# Side-chain swaps in a minibinder against a BlaI/MecI/CopY family regulator

An arginine projects from a threonine-rich helix of the target, a Streptomyces transcriptional regulator of the BlaI/MecI/CopY family, and a 63-residue minibinder is modelled against this surface. All complexes here are predicted, and every effect on binding is computed from them rather than measured.

Target sequence: MRGRQERPRRRGQGELETQVLSVLREAPGPVDTEWVRERLGGPLAYTTVITVLTRLLAKGVVTREKEGRSFVWTAAADEARLAALRMRRVLDGESDREAVLAGFVAELSPDDEQVLRELLRQAEEPEG

Starting binder: RRPYAEILAYYHRNGQRDKFDSFYIKSVNESDDPVFLAYFADAYDALENYGPDSKEFKAYLAQ

In silico complex, binder last:
Amino acid sequence: MRGRQERPRRRGQGELETQVLSVLREAPGPVDTEWVRERLGGPLAYTTVITVLTRLLAKGVVTREKEGRSFVWTAAADEARLAALRMRRVLDGESDREAVLAGFVAELSPDDEQVLRELLRQAEEPEG
Amino acid sequence: RRPYAEILAYYHRNGQRDKFDSFYIKSVNESDDPVFLAYFADAYDALENYGPDSKEFKAYLAQ
Repeated sequence: MRGRQERPRRRGQGELETQVLSVLREAPGPVDTEWVRERLGGPLAYTTVITVLTRLLAKGVVTREKEGRSFVWTAAADEARLAALRMRRVLDGESDREAVLAGFVAELSPDDEQVLRELLRQAEEPEG
Repeated sequence: RRPYAEILAYYHRNGQRDKFDSFYIKSVNESDDPVFLAYFADAYDALENYGPDSKEFKAYLAQ
């Protein structure tokens, strides 16, 4: 069976990231990938769970450490990164993404607007 | 990073699902580089969604 024809690429991916992070925040400590997969429920492939964890790791919202032959995972304590992920969730969950962004920008304080402009400028420069 | 994506594509192209998945898992487990990890997860998804000979994956490799 080919997963690519049945696998949604839309909000399902963002929802799974949210679920994985929620599971990790409720965990009694660092947990391995299989523990996470079991808590998510449903027939999820191991590689699906690994890919979600890898994306969260790359975003800095989870960490992992070797424990014997495998890794254990923990939600990162960086509140700013967790808040940024939550903001991404809100954006990805709306059908009119542009309207949500426009509303967010319209409510920025002058100080936040200046910070955002500088951050966007910096993000554009490395790889023209 | 690009050689890793091309190896992953080789296994996908040849229908070697077990090697495709195990190479992916091993590669992400062996790296702590967030740039590589993000790149490789995207490559895995591009292969799953579009295939190794697609314009989408080839354009992805050119990044």

That arginine, R55, forms salt bridges with D42 and D45 on binder helix 3. Binder helix 2 lies along target T47, T51 and T54, while the intervening loop meets target R64. Each mutant is compared with the parent sequence, the best design up to that point.

## F40→M

Binder F40, in helix 3, has no stable contact with the target. With methionine here, the mutant ranks higher and becomes the parent sequence. M40 also stays off the target, but binder Y44 now rests against target T51, suggesting an indirect adjustment of helix packing.

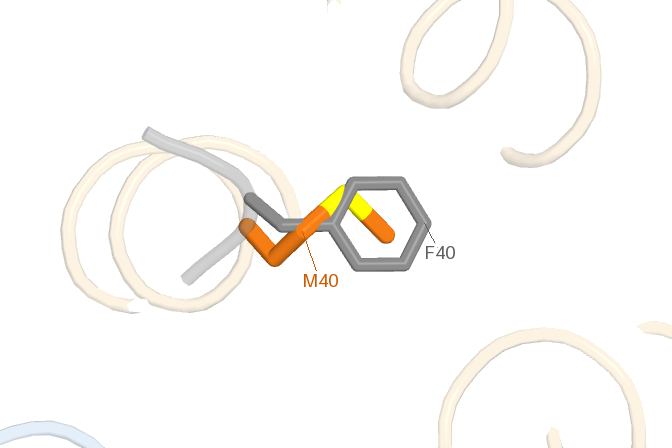
The F40→M site, with the old side chain gray and the new one orange; target residues, blue in other close-ups, are too distant to appear. Each close-up shows one of several predicted models, with close polar atoms joined by dashes; the text goes by what most predictions agree on, which may be fewer bonds.

## D45→K

This swap reverses the charge of binder D45, a partner of target R55. Predicted affinity decreases. K45 hydrogen-bonds to target Q13, but the salt bridge disappears, as does the backbone hydrogen bond from binder A41 to R55. A positive charge probably sits poorly beside the arginine.

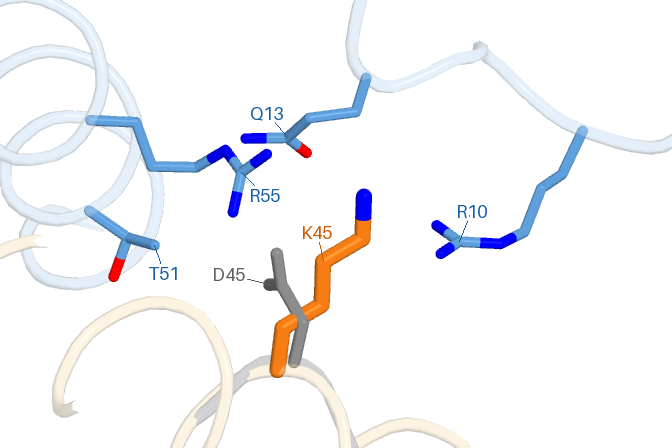
D45→K with target R10, Q13, T51 and R55.

## D21→A and Y24→R

In binder helix 2, D21 lies against target T47 and Y24 hydrogen-bonds to target T51. Given alanine and arginine respectively, the mutant is far less likely to bind, by the model. No reliable pose emerges. Losing the tyrosine ring may be costly, but the swaps cannot be separated.

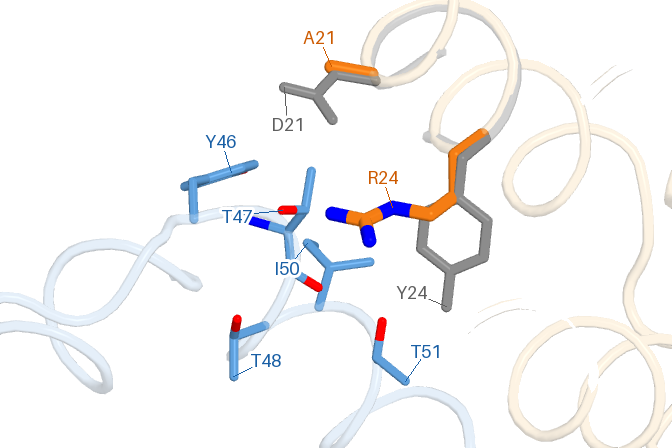
D21→A and Y24→R laid onto the parent's pose, beside target Y46, T47, T48, I50 and T51.

## P34→I

Isoleucine replaces binder P34, which touches target A58 from helix 3. The ranking is essentially unchanged, and proline stays. I34 keeps that contact amid gains and losses elsewhere, so either nonpolar residue seems adequate.

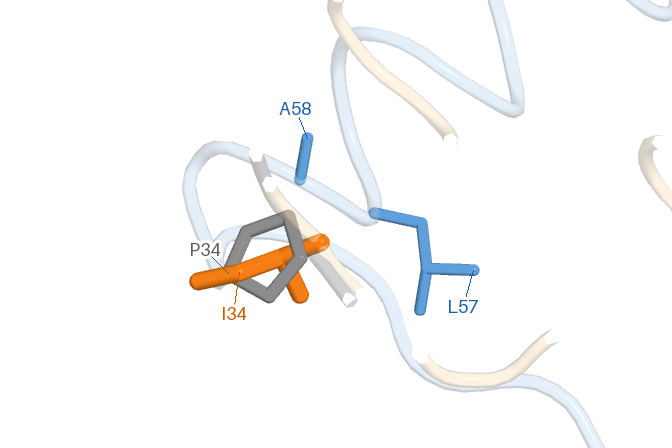
P34→I beside target L57 and A58.

## N49→Q

Binder N49, in helix 3, rests against target R9 in the parent sequence. Lengthening it to glutamine leaves predicted affinity about the same, and the swap is dropped. Q49 has no lasting partner, implying that the R9 contact contributes little.

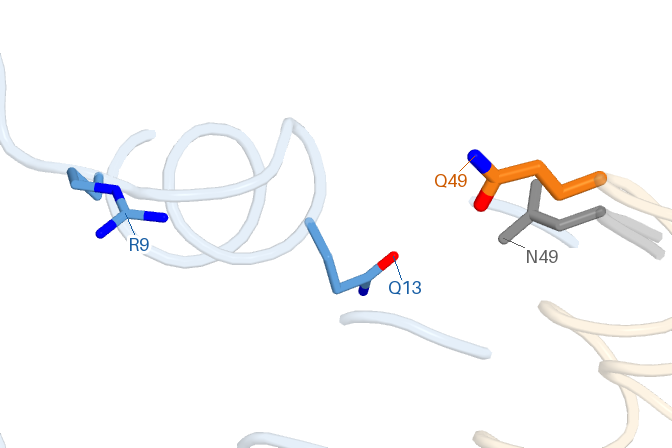
N49→Q with target R9 and Q13.

## R17→L

Leucine replaces binder R17, which grazes target T47 from helix 2. The mutant performs comparably in silico and is not adopted. L17 makes no persistent contact, consistent with a peripheral position.

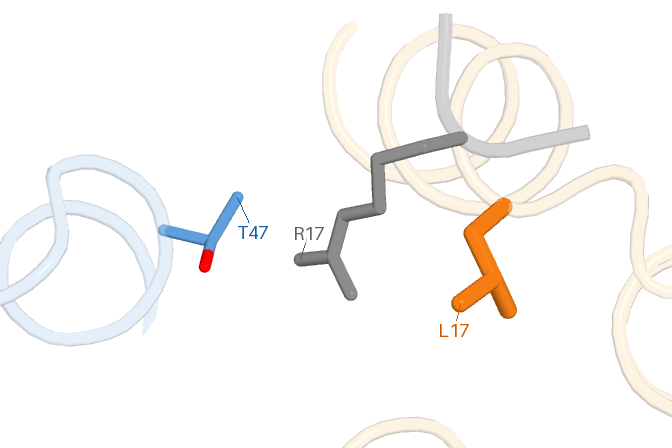
R17→L near target T47.

## D42→I and D45→S

These swaps remove the binder acids paired with target R55. Predicted affinity decreases sharply. I42 leaves the target, S45 only brushes target T51, and binder A41 loses its hydrogen bond to R55. The likely cost is an arginine left without a countercharge.

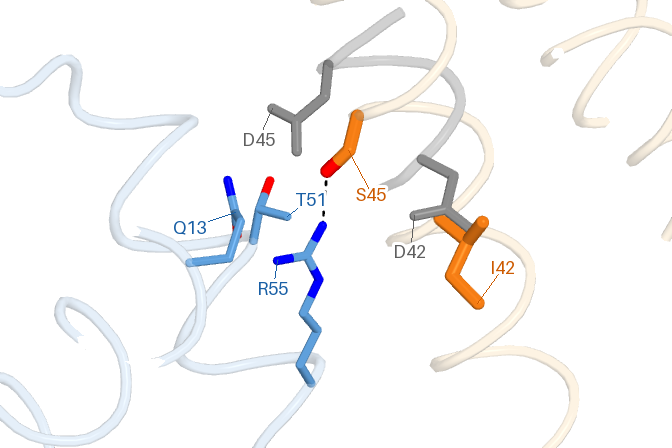
D42→I and D45→S with target Q13, T51 and R55.

## A41→Q

Binder A41, in helix 3, sits against target R55 and hydrogen-bonds to it through the backbone. The glutamine mutant ranks far lower. It cannot be placed with confidence, plausibly because the helices approach too closely here to admit a longer side chain.

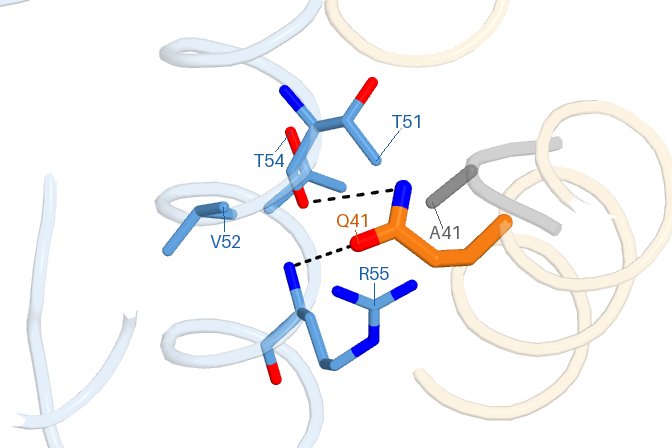
A41→Q among target T51, V52, T54 and R55.

## A38→M and Y44→F

In binder helix 3, A38 scarcely reaches target A58, while Y44 covers target T47 and T51 and hydrogen-bonds to T47. With methionine and phenylalanine respectively, the mutant outperforms the parent sequence in silico, and both swaps are carried forward. M38 extends across target R55, A58 and K59, and F44 preserves the ring's packing without the hydrogen bond. Methionine suits the aliphatic stems of arginine and lysine and may explain the gain, although it is not tested alone.

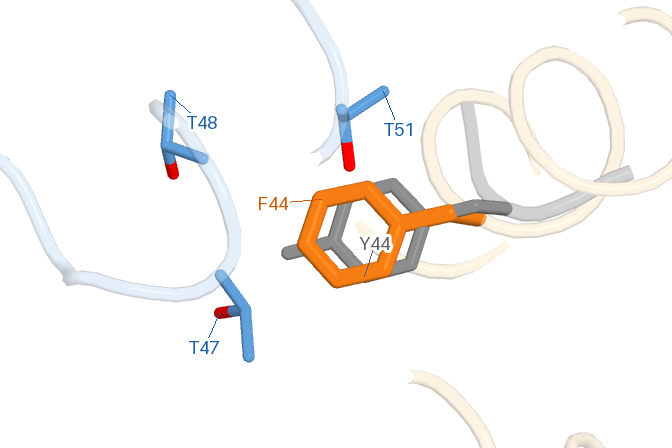
Y44→F against target T47, T48 and T51.

## D21→H and L37→Y

Histidine replaces binder D21, beside target T47, and tyrosine replaces binder L37, which meets target T54 and L57 from helix 3. By the model, binding becomes much less likely. The pose is uncertain. Tyrosine may crowd the leucine's niche, though histidine could also contribute.

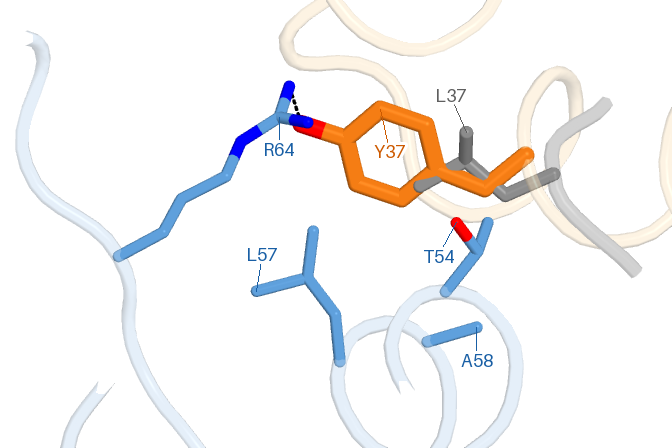
L37→Y with target T54, L57, A58 and R64.

## I25→H

Binder I25, in helix 2, nestles against target Y46 and T47. Histidine here underperforms in silico. H25 merely skims target Y46 and I50, suggesting that a flat, polar ring fills this patch less well than a branched hydrocarbon.

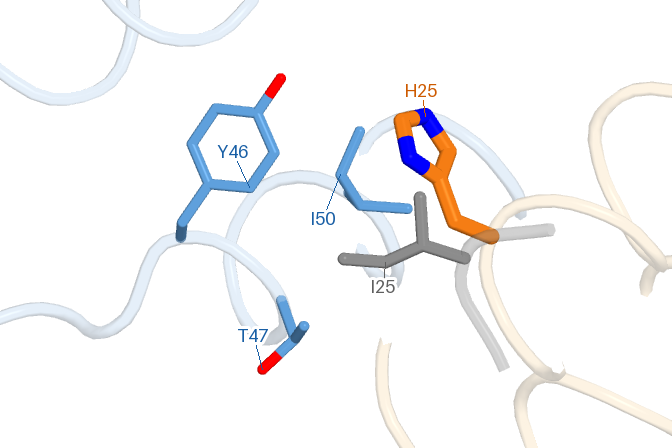
I25→H beside target Y46, T47 and I50.

## S31→D and F44→Y

The backbone of binder loop residue S31 hydrogen-bonds to target R64, and binder F44 covers target T47 and T51. With aspartate at 31 and tyrosine restored at 44, the mutant ranks about level, so the parent sequence stands. D31 keeps the backbone bond, and Y44 adds hydrogen bonds to target T47 and T48. These may only repay the cost of taking the hydroxyl out of water.

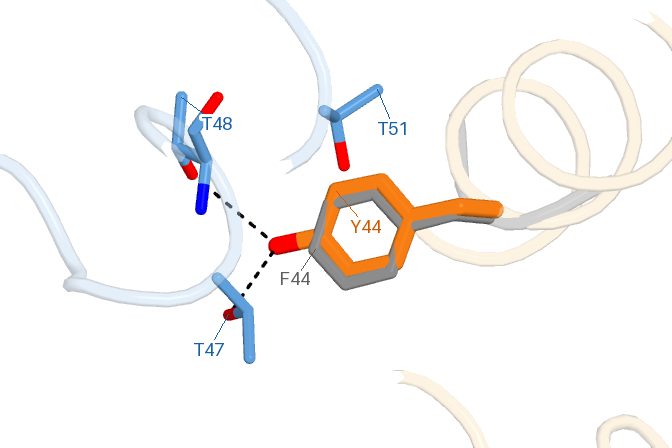
F44→Y against target T47, T48 and T51.

## L37→V and E48→I

Binder L37 spans target T54 and L57, whereas E48, farther along helix 3, has no regular target partner. Swapping them for valine and isoleucine greatly decreases predicted affinity. V37 reaches T54 but not L57, and I48 remains off the target. Shortening residue 37 is the more evident explanation, though losing the acid may matter too.

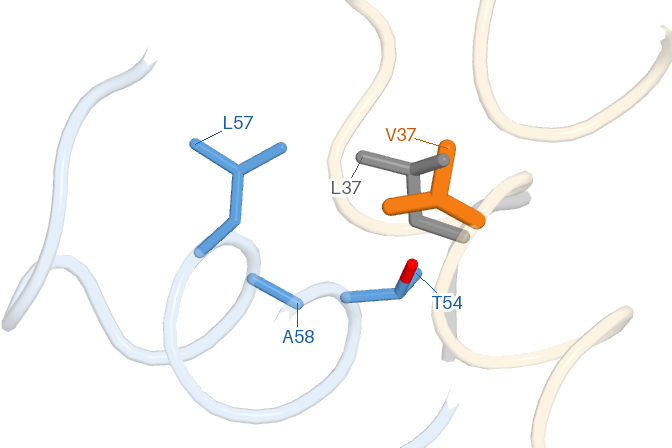
L37→V with target T54, L57 and A58.

## F44→T

Threonine replaces the binder's F44 ring over target T47 and T51. This mutant ranks lower. T44 holds no stable contact, so it apparently lacks the reach that phenylalanine and tyrosine share.

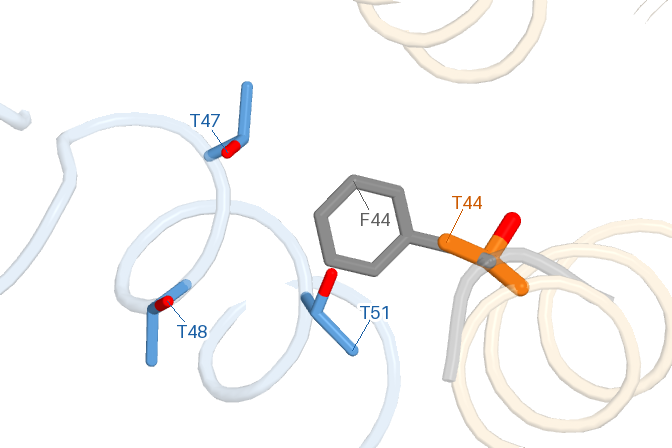
F44→T near target T47, T48 and T51.

## V28→W and P34→F

Binder V28, in helix 2, touches target T54 and bonds through its backbone to target R64, while binder P34 meets target A58. With tryptophan and phenylalanine respectively, the mutant underperforms severely in silico. W28 reaches target I50, R64, F71 and W73 and hydrogen-bonds to T54, while F34 shifts to target L57. However, binder L37 loses T54 and L57, and binder M38 loses R55. The added bulk seems to displace helix 3.

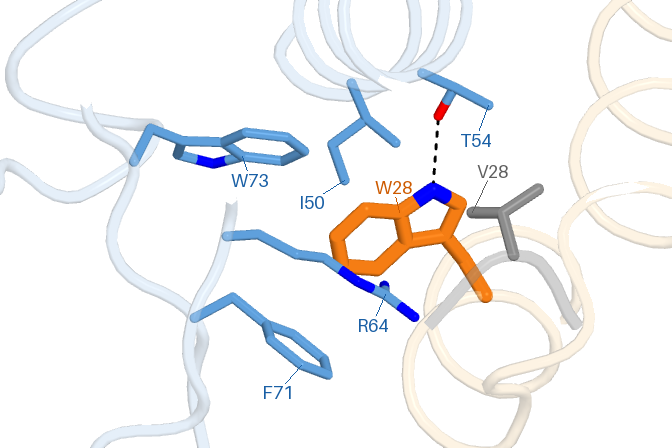
V28→W among target I50, T54, R64, F71 and W73.

## D42→Y

Tyrosine replaces binder D42, which forms a salt bridge with target R55. The model finds this mutant less likely to bind. Y42 makes no lasting contact, and the bond from binder A41 to R55 is lost, suggesting that D45 alone cannot hold the arginine as well.

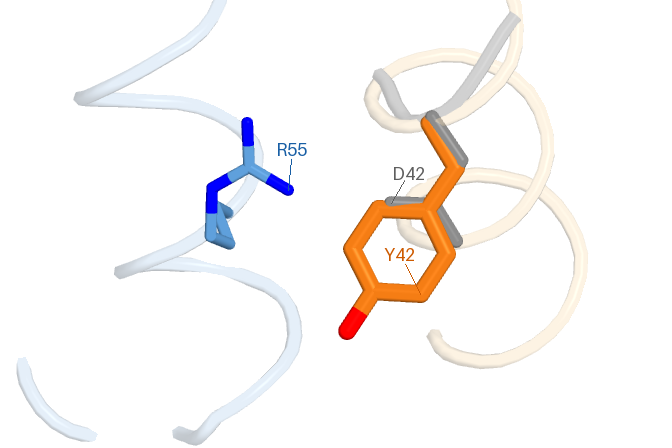
D42→Y beside target R55.

## R1→M and Y60→V

Neither binder R1, at the N terminus, nor Y60, in helix 4, consistently touches the target. With methionine and valine respectively, predicted affinity increases, and both swaps are kept. The new residues also stay clear of the target, so contacts do not explain the gain.

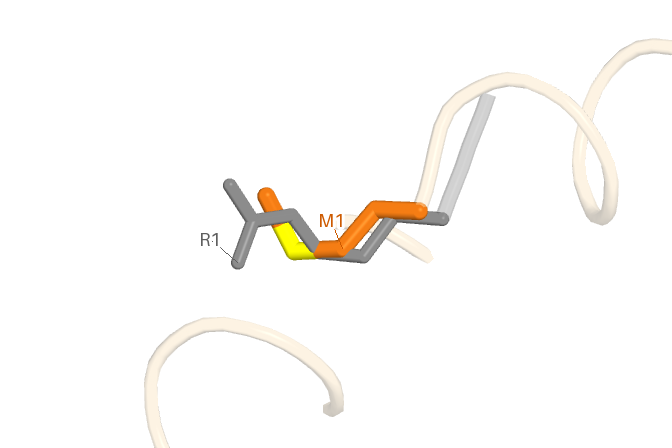
R1→M, with no target residue close enough to draw.

## R1→M, A38→M, F40→M, Y44→F and Y60→V combined

The best design carries these five swaps, ranks far higher than the starting binder and has a confidently predicted interface.

Final binder: MRPYAEILAYYHRNGQRDKFDSFYIKSVNESDDPVFLMYMADAFDALENYGPDSKEFKAVLAQ

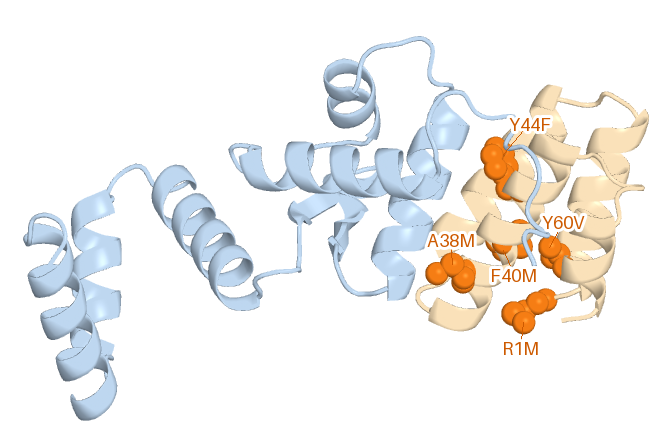
The final complex, with the target pale blue, the binder pale orange and side chains that differ from the start as orange spheres.

The predictions favor a binder that surrounds target R55 with acids at 42 and 45, a small alanine at 41 and, probably, methionine at 38. Along the rest of the target helix, they favor a branched hydrophobe at binder position 25 and an aromatic ring at 44, whose hydroxyl appears dispensable. Paired swaps suggest, less directly, keeping binder D21, Y24, V28 and L37. Binder D32 pairs with target R64 but is never varied, while positions 17, 31, 34 and 49 tolerate the swaps tried.

The changes to avoid, by the model, are removing or reversing the negative charge around R55, shortening the side chains that reach the target helix, and adding bulk where the helices already fit closely.